# Fitting a nanobody to a helical face of AllR

How does a binder grip a surface that is both greasy and charged? This site on the HTH-type transcriptional repressor AllR, from Pseudomonadota, mixes leucines, alanines and a phenylalanine with arginines and aspartates. A nanobody must cover the hydrocarbon without stranding charges away from water or a partner. All structures and outcomes here come from computation, not measurement.

Target sequence: MSDQNNNAPAGAQALFRGLAVIDAIAQGARTLAAIGEVIGCTRSTTHRLVNALVQAGYLRSVAGQYQLGAKLIELGFKARDQLPLTNLARPHLQRLAALTQDTVHLGVREGGDVLYLDKLPGARGLEMRSRVGLRMPLALTGVGKALMLDLPESEWHLLYEEGLRRRAGQPGLREDFTPWPDYLAQQQAYAAGGYTFDLEENELGIRCVAAPIRDASGAIVAALSVASAIPYMPEARLRDLCPDVIACARAISFDLGWTTSGGVSHE

Starting nanobody: QVQLVETGGGLVQPGGSLRLSCTASGFTFGIFLMTWYRQAPGKQRELVAVISYVSGRTNYTDSVRGRFTISRDNTKNMVYLQMNSLKPEDTAVYYCNVDGSGSWGQGTQVTVSS

The two are predicted to dock like this:
């Protein structure tokens, strides 16, 4: 009987080799020979590892080559569901609230609405209508417009009309809300810039800047904002905050598995 | 306003190690992703490594994974890149960057040659 490498923990060497097989295939290796070369194992050892992984559903064999198996899809979704967005985001939101002294929100899309998941009040003693668990029409909030950024124009239009229709049944609706052509032009500029503004659209006297949060697929899954009353949020300050709000959103996105760039970056 | 100063480059043989440092100032250090990029002669600048200030999560381009380690010292506003098992293809000017800032330092040259 031959002993395994003395530097490996007892019973763990085969596990790490199996993980290396998965990684090699993810990086493009497709044959036993290619996999064996990458992981530094004999053909016999590589074949045994690959067969065990195929039997367990982690790999599949197609036309004499190997691919990642459906078990990895299942586990990937379960692993993502175990990443609590609110818990991951909160340290970032706390830092942003401390730096700005303003109210910071976290929201997700629920149908035609923003659902607020977290709110960190600022140090300014401001009372805002927003609260955790509250729903607001997507198209009428900065957070909501950030959640919409990747949607096609036709869906922006539907959400805009739905939001106005729903808001019309509530006290305090602005009679001069932004006409669609101006709203569209604003939303197009927001999509290009990666941020949105709420200029007293949701609540009179309140301005906000928001940015989208992306998951590993690149999809927008949440948005965050910094909001304050106009005396603390003149238009110049709103613009000055854009980089900080965008940066916070990108850092949360990175923690969710979003990559800032895959490969060569150009400046 | 944003200032980035990279140090620690040099000439090293294949298989050797270097530790790069970046001093960063003039921005709100506590919320940005910090990155290392590199640019070989005649090539586009490419991402090497990323670190989150808040979480400490990191990511790497595939060609350096397992060999390079990004880290940061939040009390000194510094970011590091430990480069082990260096190869000739790692030869480049290395830049640190504040994600999304568009600001660049002068970089530090790393040369791996026998």
């Amino acid at each position: 009987m031959s002993d395994q490498n003395n530097n490996a923990p007892a019973g763990a060497q085969a596990l790490f080799r199996g993980l290396a097989v998965i990684d090699a295939i993810a990086q493009g290796a497709r044959t036993l020979a290619a996999i064996g070369e990458v992981i530094g194992c004999t053909r016999s050892t590589t074949h045994r590892l690959v067969n065990a992984l195929v039997q367990a559903g982690y790999l599949r064999s197609v036309a004499g080559q190997y691919q990642l198996g459906a078990k990895l899809i299942e586990l990937g979704f379960k692993a993502r569901d175990q990443l609590p967005l609110t818990n991951l985001a909160r340290p970032h939101l706390q830092r942003l609230a401390a730096l700005t002294q303003d109210t910071v929100h976290l929201g997700v899309r629920e149908g035609g609405d923003v659902l607020y998941l977290d709110k960190l009040p600022g140090a300014r003693g401001l009372e805002m209508r927003s609260r955790v668990g509250l729903r607001m029409p997507l198209a009428l909030t900065g957070v909501g417009k950030a959640l919409m950024l990747d949607l096609p124009e036709s869906e922006w239009h539907l959400l805009y009309e739905e939001g106005l229709r729903r808001r019309a049944g509530q006290p305090g609706l602005r009679e001069d809300f932004t006409p669609w052509p101006d709203y569209l032009a604003q939303q197009q500029a927001y999509a290009a810039g990666g941020y949105t503004f709420d200029l007293e659209e949701n609540e009179l006297g309140i301005r906000c800047v928001a940015a989208p949060i992306r998951d590993a697929s690149g999809a927008i899954v949440a948005a965050l904002s910094v909001a304050s009353a106009i005396p603390y949020m003149p238009e110049a300050r709103l613009r000055d905050l854009c980089p900080d709000v965008i940066a916070c959103a990108r850092a949360i996105s990175f923690d969710l598995g979003w990559t800032t760039s895959g490969g060569v970056s150009h400046e | 306003q944003v200032q980035l100063v990279e140090t620690g480059g040099g000439l090293v043989q294949p298989g050797g190690s270097l530790r790069l440092s970046c001093t960063a100032s003039g921005f709100t250090f506590g919320i940005f992703l910090m990155t290392w990029y590199r640019q070989a002669p005649g090539k586009q600048r490419e991402l090497v490594a990323v670190i989150s200030y808040v979480s400490g999560r990191t990511n790497y381009t595939d060609s350096v994974r397992g060999r390079f380690t990004i880290s940061r010292d939040n009390t000194k506003n510094m970011v590091y890149l430990q480069m082990n098992s260096l190869k000739p293809e790692d030869t480049a000017v290395y830049y640190c960057n504040v994600d999304g800032s568009g600001s660049w330092g002068q970089g530090t040259q790393v040369t791996v040659s026998s």

Numbering runs sequentially along each chain, without an antibody scheme. Each round makes one substitution in the working design, the best nanobody so far, and is compared with it.

## Round 1: R57L

What happens when leucine replaces Arg57 in the binder's CDR2?

Result: The variant ranks far lower. Arg57 lies against target Phe254 and Asp255 and hydrogen-bonds to the latter's backbone, whereas Leu57 yields no reliable pose. A long, positive side chain probably suits this acidic neighborhood better than plain hydrocarbon.

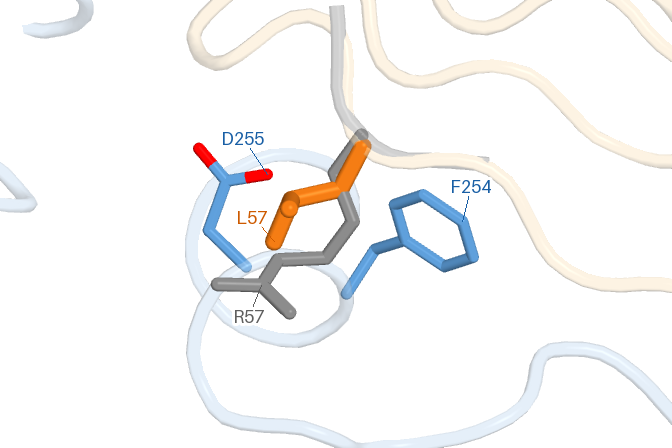
R57L on the earlier pose near target Phe254 and Asp255, with the old side chain gray, the new one orange and target residues blue. Dashes in these pictures mark polar contacts in a single prediction; the text goes by what most predictions agree on, which may be fewer bonds.

## Round 2: S55F

How does phenylalanine fare in place of Ser55, also in CDR2?

Result: The predicted effect is strongly negative. Serine hydrogen-bonds to target Asp255; with phenylalanine, the binder cannot be placed confidently. The ring has no hydroxyl to offer the carboxylate and may also be too bulky.

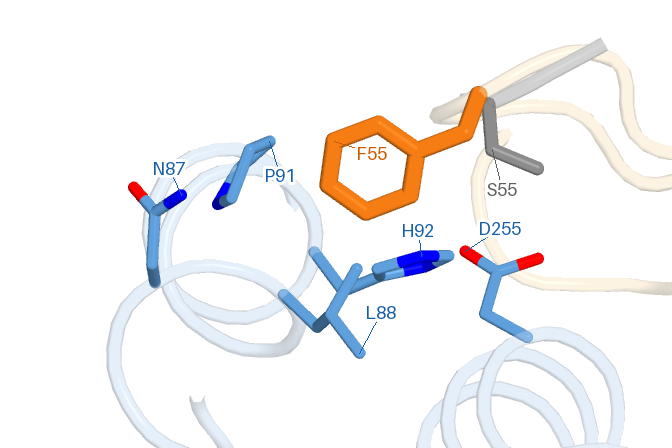
S55F on the earlier pose, near target Pro91, His92 and Asp255.

## Round 3: S52Y

And if CDR2's Ser52 becomes tyrosine?

Result: This is computed to be highly unfavorable. The small serine rests against target Phe254, and the tyrosine variant has no dependable binding mode. Both carry a hydroxyl, so size is the likelier problem.

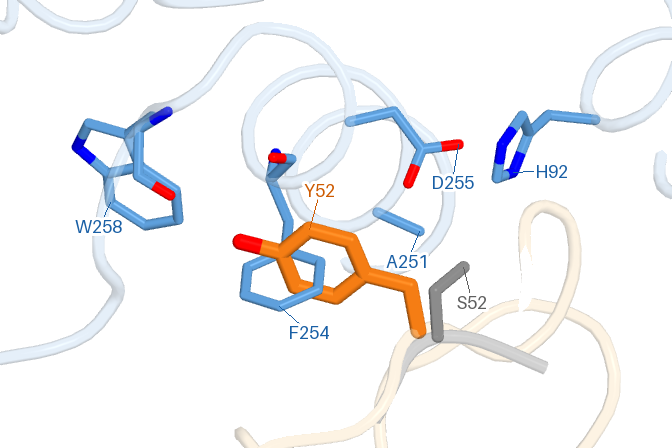
S52Y on the earlier pose, near target His92, Phe254 and Asp255.

## Round 4: Y53R

What does arginine do in place of Tyr53 in CDR2?

Result: It ranks much lower. Tyr53 only grazes target Arg95, yet replacing it leaves the complex uncertain. One plausible cause is repulsion between the two arginines.

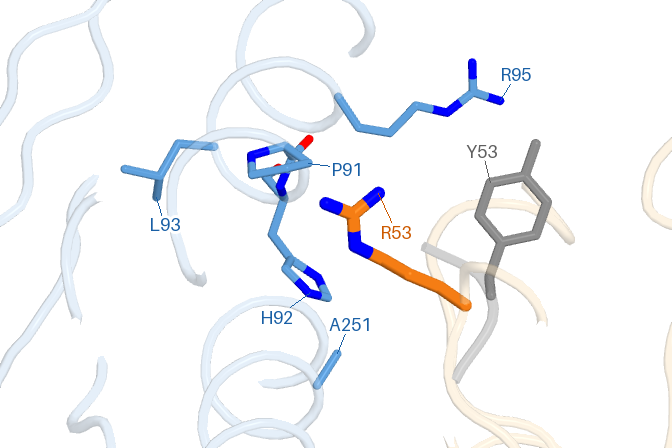
Y53R on the earlier pose, near target Pro91, His92 and Arg95.

## Round 5: L33N

In CDR1, what comes of exchanging Leu33 for asparagine?

Result: The predicted effect is large and negative. Leucine nestles against target Ala251 and Phe254, while asparagine gives no trustworthy pose. Those nonpolar side chains cannot hydrogen-bond to an amide, which probably makes burying one costly.

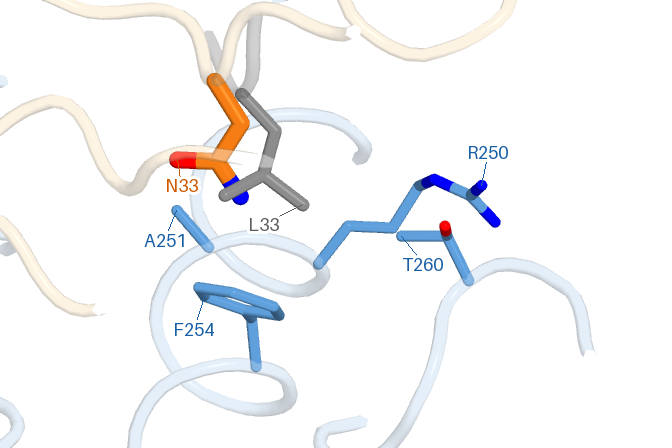
L33N on the earlier pose, near target Ala251 and Phe254.

## Round 6: T35Q

What if Thr35, at the end of CDR1, becomes glutamine?

Result: The variant ranks higher and becomes the working design. Threonine has no lasting target contact, and the longer glutamine just brushes target Thr260. Binder Ile31 trades target Arg95 for Ala247 and Cys248, while binder Arg57 loses its bond to the backbone of target Asp255. The binder may settle differently, but the contacts do not clearly explain the gain.

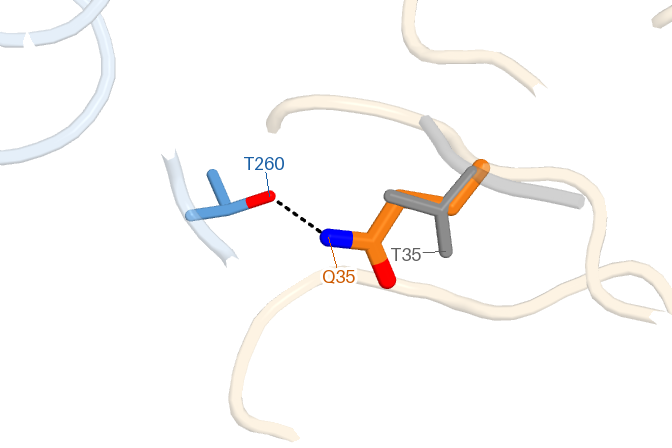
T35Q beside target Thr260.

## Round 7: F29Y

What difference does a hydroxyl make, turning CDR1's Phe29 into tyrosine?

Result: The substitution is computed to be favorable and is carried forward. Phe29 makes no consistent target contact. In a shifted pose, Tyr29 lies against target Leu99, Thr100, Leu241 and Asp244 and hydrogen-bonds to Arg237. A ring with a polar tip seems well matched to this mixed patch.

Its neighbors adjust too. Binder Phe32 gains target Arg95 and Leu96, and binder Thr28 leaves target Leu99. Binder Ile31 gives up target Leu99 and Asp244 but forms a backbone hydrogen bond to Arg95.

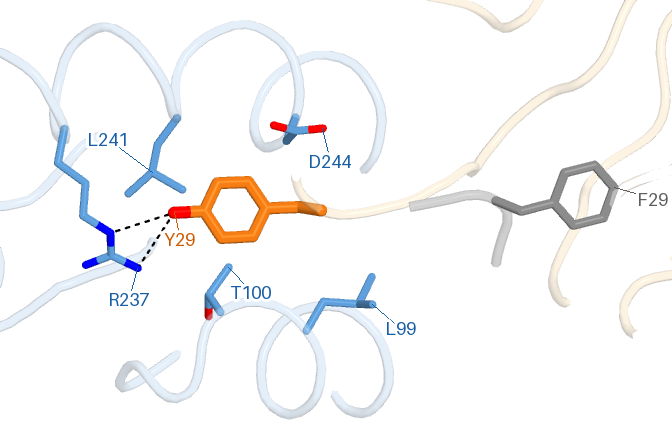
F29Y, with the old binder laid onto the new pose, near target Leu99, Thr100, Arg237, Leu241 and Asp244.

## Round 8: F32W

How does tryptophan compare with Phe32 in CDR1?

Result: The predicted effect is positive, and F32W joins the working design. Tryptophan keeps phenylalanine's contacts with target Arg95, Leu96, Leu99, Ala247 and Cys248, reaches His92 and hydrogen-bonds to Asp244. The backbone of binder Gly30 now bonds to that aspartate too.

Binder Tyr29 loses target Leu99, and binder Ser52 and Tyr53 lose hydrogen bonds to target Asp255 and Arg95, respectively. The indole's broader surface and NH donor appear to outweigh these losses.

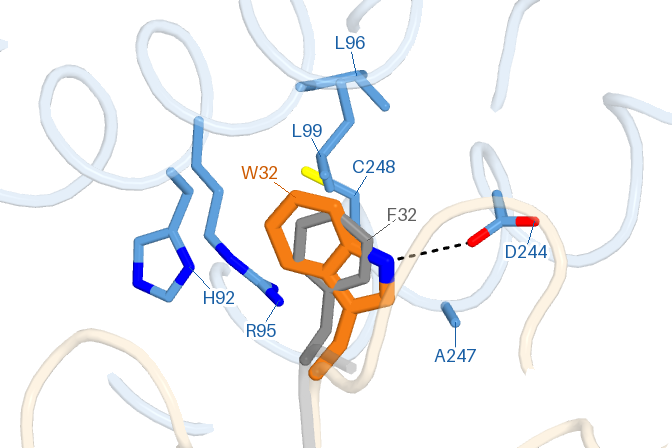
F32W among target His92, Arg95, Leu96, Leu99, Asp244, Ala247 and Cys248.

## Round 9: G30D

What follows when aspartate replaces Gly30 in CDR1?

Result: The design ranks lower. Asp30 preserves glycine's backbone hydrogen bond to target Asp244 and adds contact with target Leu99. The added bulk may be awkward here, and a carboxylate near Asp244 could add repulsion.

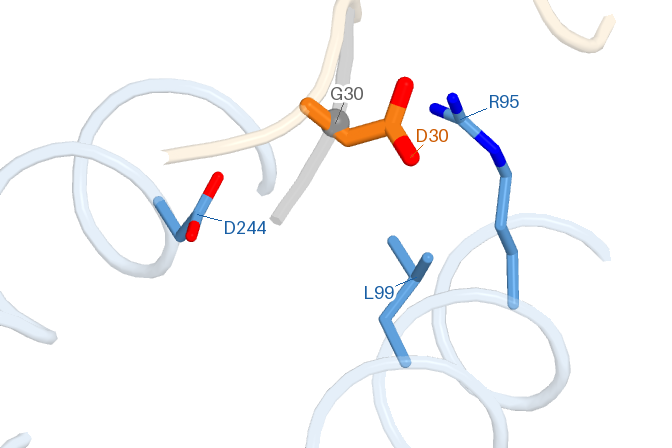
G30D near target Arg95, Leu99 and Asp244.

## Round 10: D99M

In CDR3, what is the effect of changing the binder's Asp99 to methionine?

Result: It is computed to be very unfavorable. Aspartate forms a salt bridge with target Arg250. Neutral methionine cannot, and in a different pose it meets target Pro91, His92 and Arg95 instead. The charge pair may help set the nanobody's orientation.

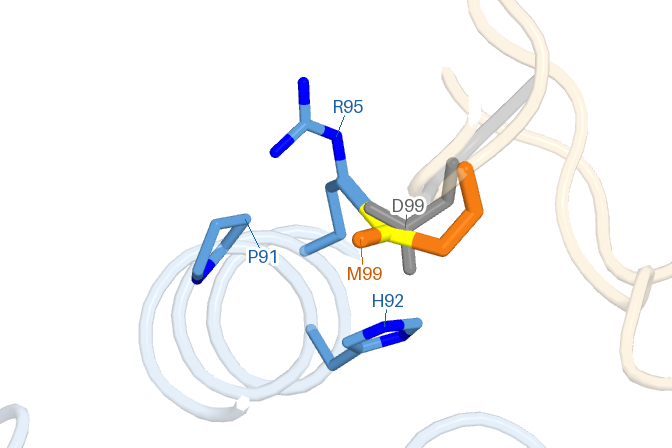
D99M, with the old binder laid onto the new pose, near target Pro91, His92 and Arg95.

## Round 11: G30A

What about alanine at binder position 30?

Result: The ranking is essentially unchanged, so glycine stays. The backbone bond to target Asp244 persists, binder Tyr29 swaps target Asp244 for Pro243, and binder Arg57 gains a salt bridge with target Asp255. A methyl group seems to be tolerated.

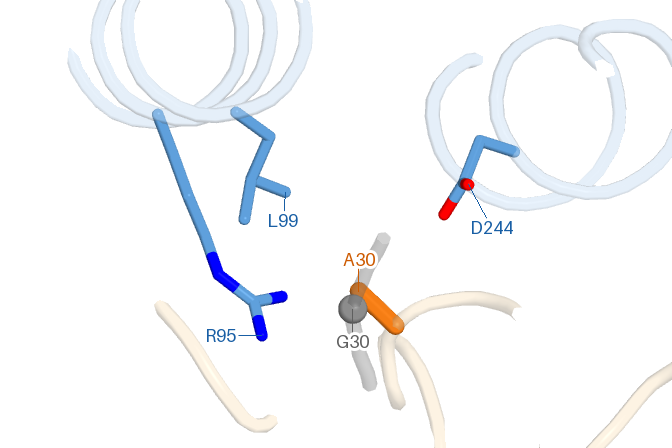
G30A near target Arg95, Leu99 and Asp244.

## Round 12: G30L

And leucine at that same position?

Result: The predicted effect is negative. Leu30 keeps the backbone bond to target Asp244 and adds contacts with target Arg95 and Leu99. As with alanine, binder Tyr29 leaves Asp244 and binder Arg57 pairs with target Asp255, so those changes hardly explain the drop. Since both aspartate and leucine rank below glycine, size is the likely common factor.

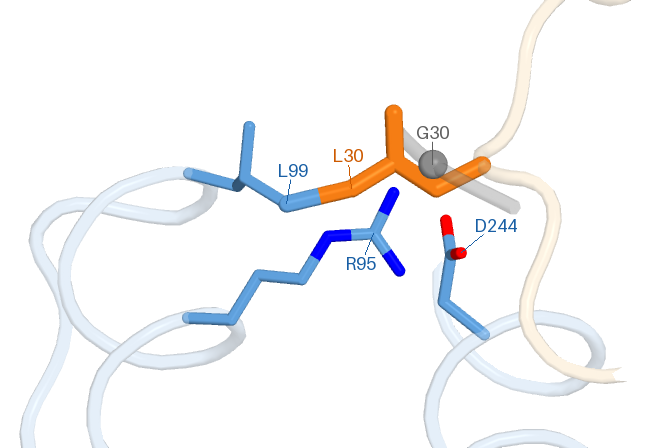
G30L near target Arg95, Leu99 and Asp244.

## Round 13: G100S

Does it matter if CDR3's Gly100 becomes serine?

Result: The substitution is computed to be about neutral and is not kept. Neither residue holds a contact with the target, which may explain the indifference. Binder Tyr29 regains target Leu99 without evident benefit.

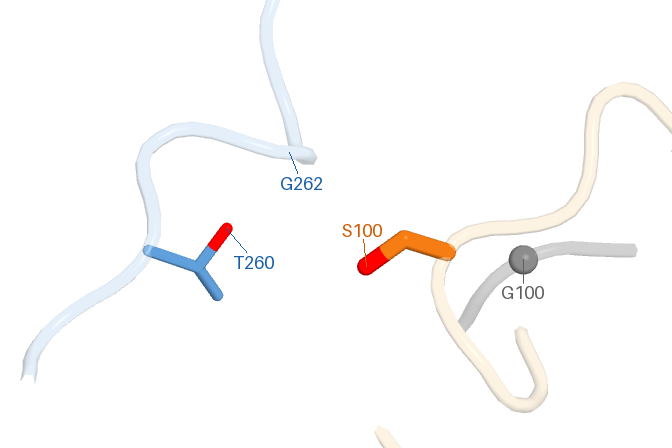
G100S, with the old binder laid onto the new pose, near target Thr260 and Gly262.

## Round 14: Y53R

How does Y53R fare now that the working design carries F29Y/F32W/T35Q?

Result: Again it ranks far lower. Tyr53 now rests against target Arg95, whereas Arg53 finds no stable partner. The pose shifts, and binder Gly30 and Trp32 both lose their hydrogen bonds to target Asp244. Both backgrounds suggest that a neutral ring suits Arg95 better than another positive charge.

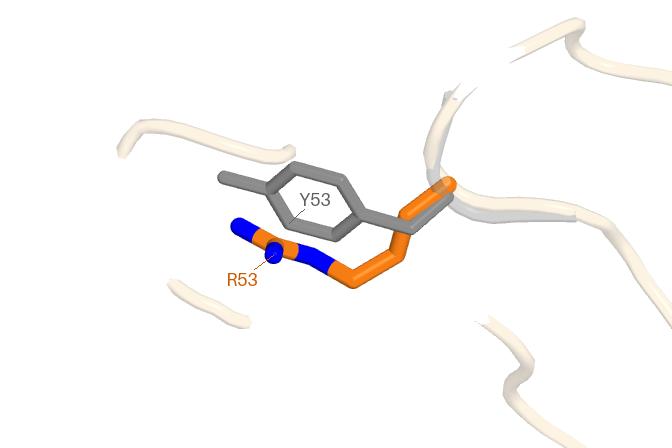
Y53R, with the old binder laid onto the new pose and no target residue close enough to draw.

## Round 15: D99Q

What happens with glutamine in place of the binder's Asp99?

Result: The predicted effect is sharply negative. The salt bridge with target Arg250 disappears, and Gln99 ends up against target Arg95 in a different pose. With methionine behaving similarly, the likely requirement is negative charge rather than polarity alone.

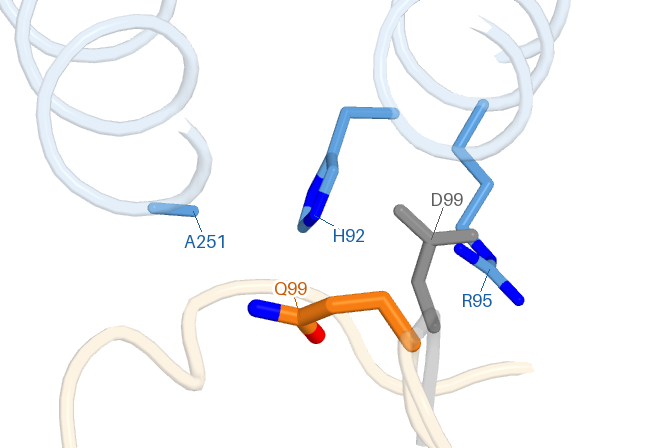
D99Q, with the old binder laid onto the new pose, near target His92, Arg95 and Ala251.

## Round 16: V50F

How does phenylalanine do in place of Val50 in CDR2?

Result: This is computed to be strongly unfavorable. Both residues touch target Phe254, and binder Arg57 even gains a hydrogen bond to that residue's backbone. The contacts do not explain the loss, though crowding around Phe254 is possible.

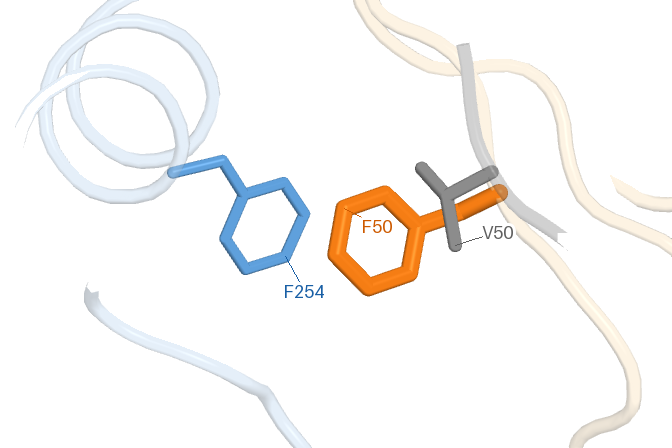
V50F beside target Phe254.

## What the target asks of a binder

The best design is F29Y/F32W/T35Q, which ranks far higher than the start and has a confidently predicted interface.

Final nanobody: QVQLVETGGGLVQPGGSLRLSCTASGFTYGIWLMQWYRQAPGKQRELVAVISYVSGRTNYTDSVRGRFTISRDNTKNMVYLQMNSLKPEDTAVYYCNVDGSGSWGQGTQVTVSS

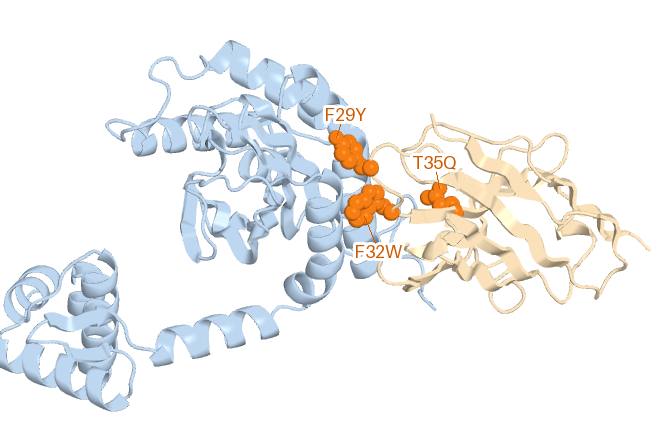
The whole final complex, with the target pale blue, the binder pale orange and side chains that differ from the start as orange spheres.

In CDR1, the predictions favor aromatics that can also hydrogen-bond: Tyr29 reaching target Arg237, and Trp32 covering the patch around target Leu96 and Ala247 while bonding to Asp244. Between them, position 30 does best as glycine or alanine, its backbone engaging that same aspartate. Gln35 is favored for less clear reasons.

Around target Phe254, they favor the binder's hydrophobic Leu33 and compact Val50 and Ser52. Target Asp255 is best met by the hydroxyl of binder Ser55 and the long, basic Arg57. Target Arg95 suits the binder's neutral Tyr53, and target Arg250 calls for the charge of binder Asp99.

The predictions argue against aromatic bulk at binder positions 50, 52 and 55, larger side chains at 30, a polar amide at 33, arginine at 53, and removing the charge at 57 or 99.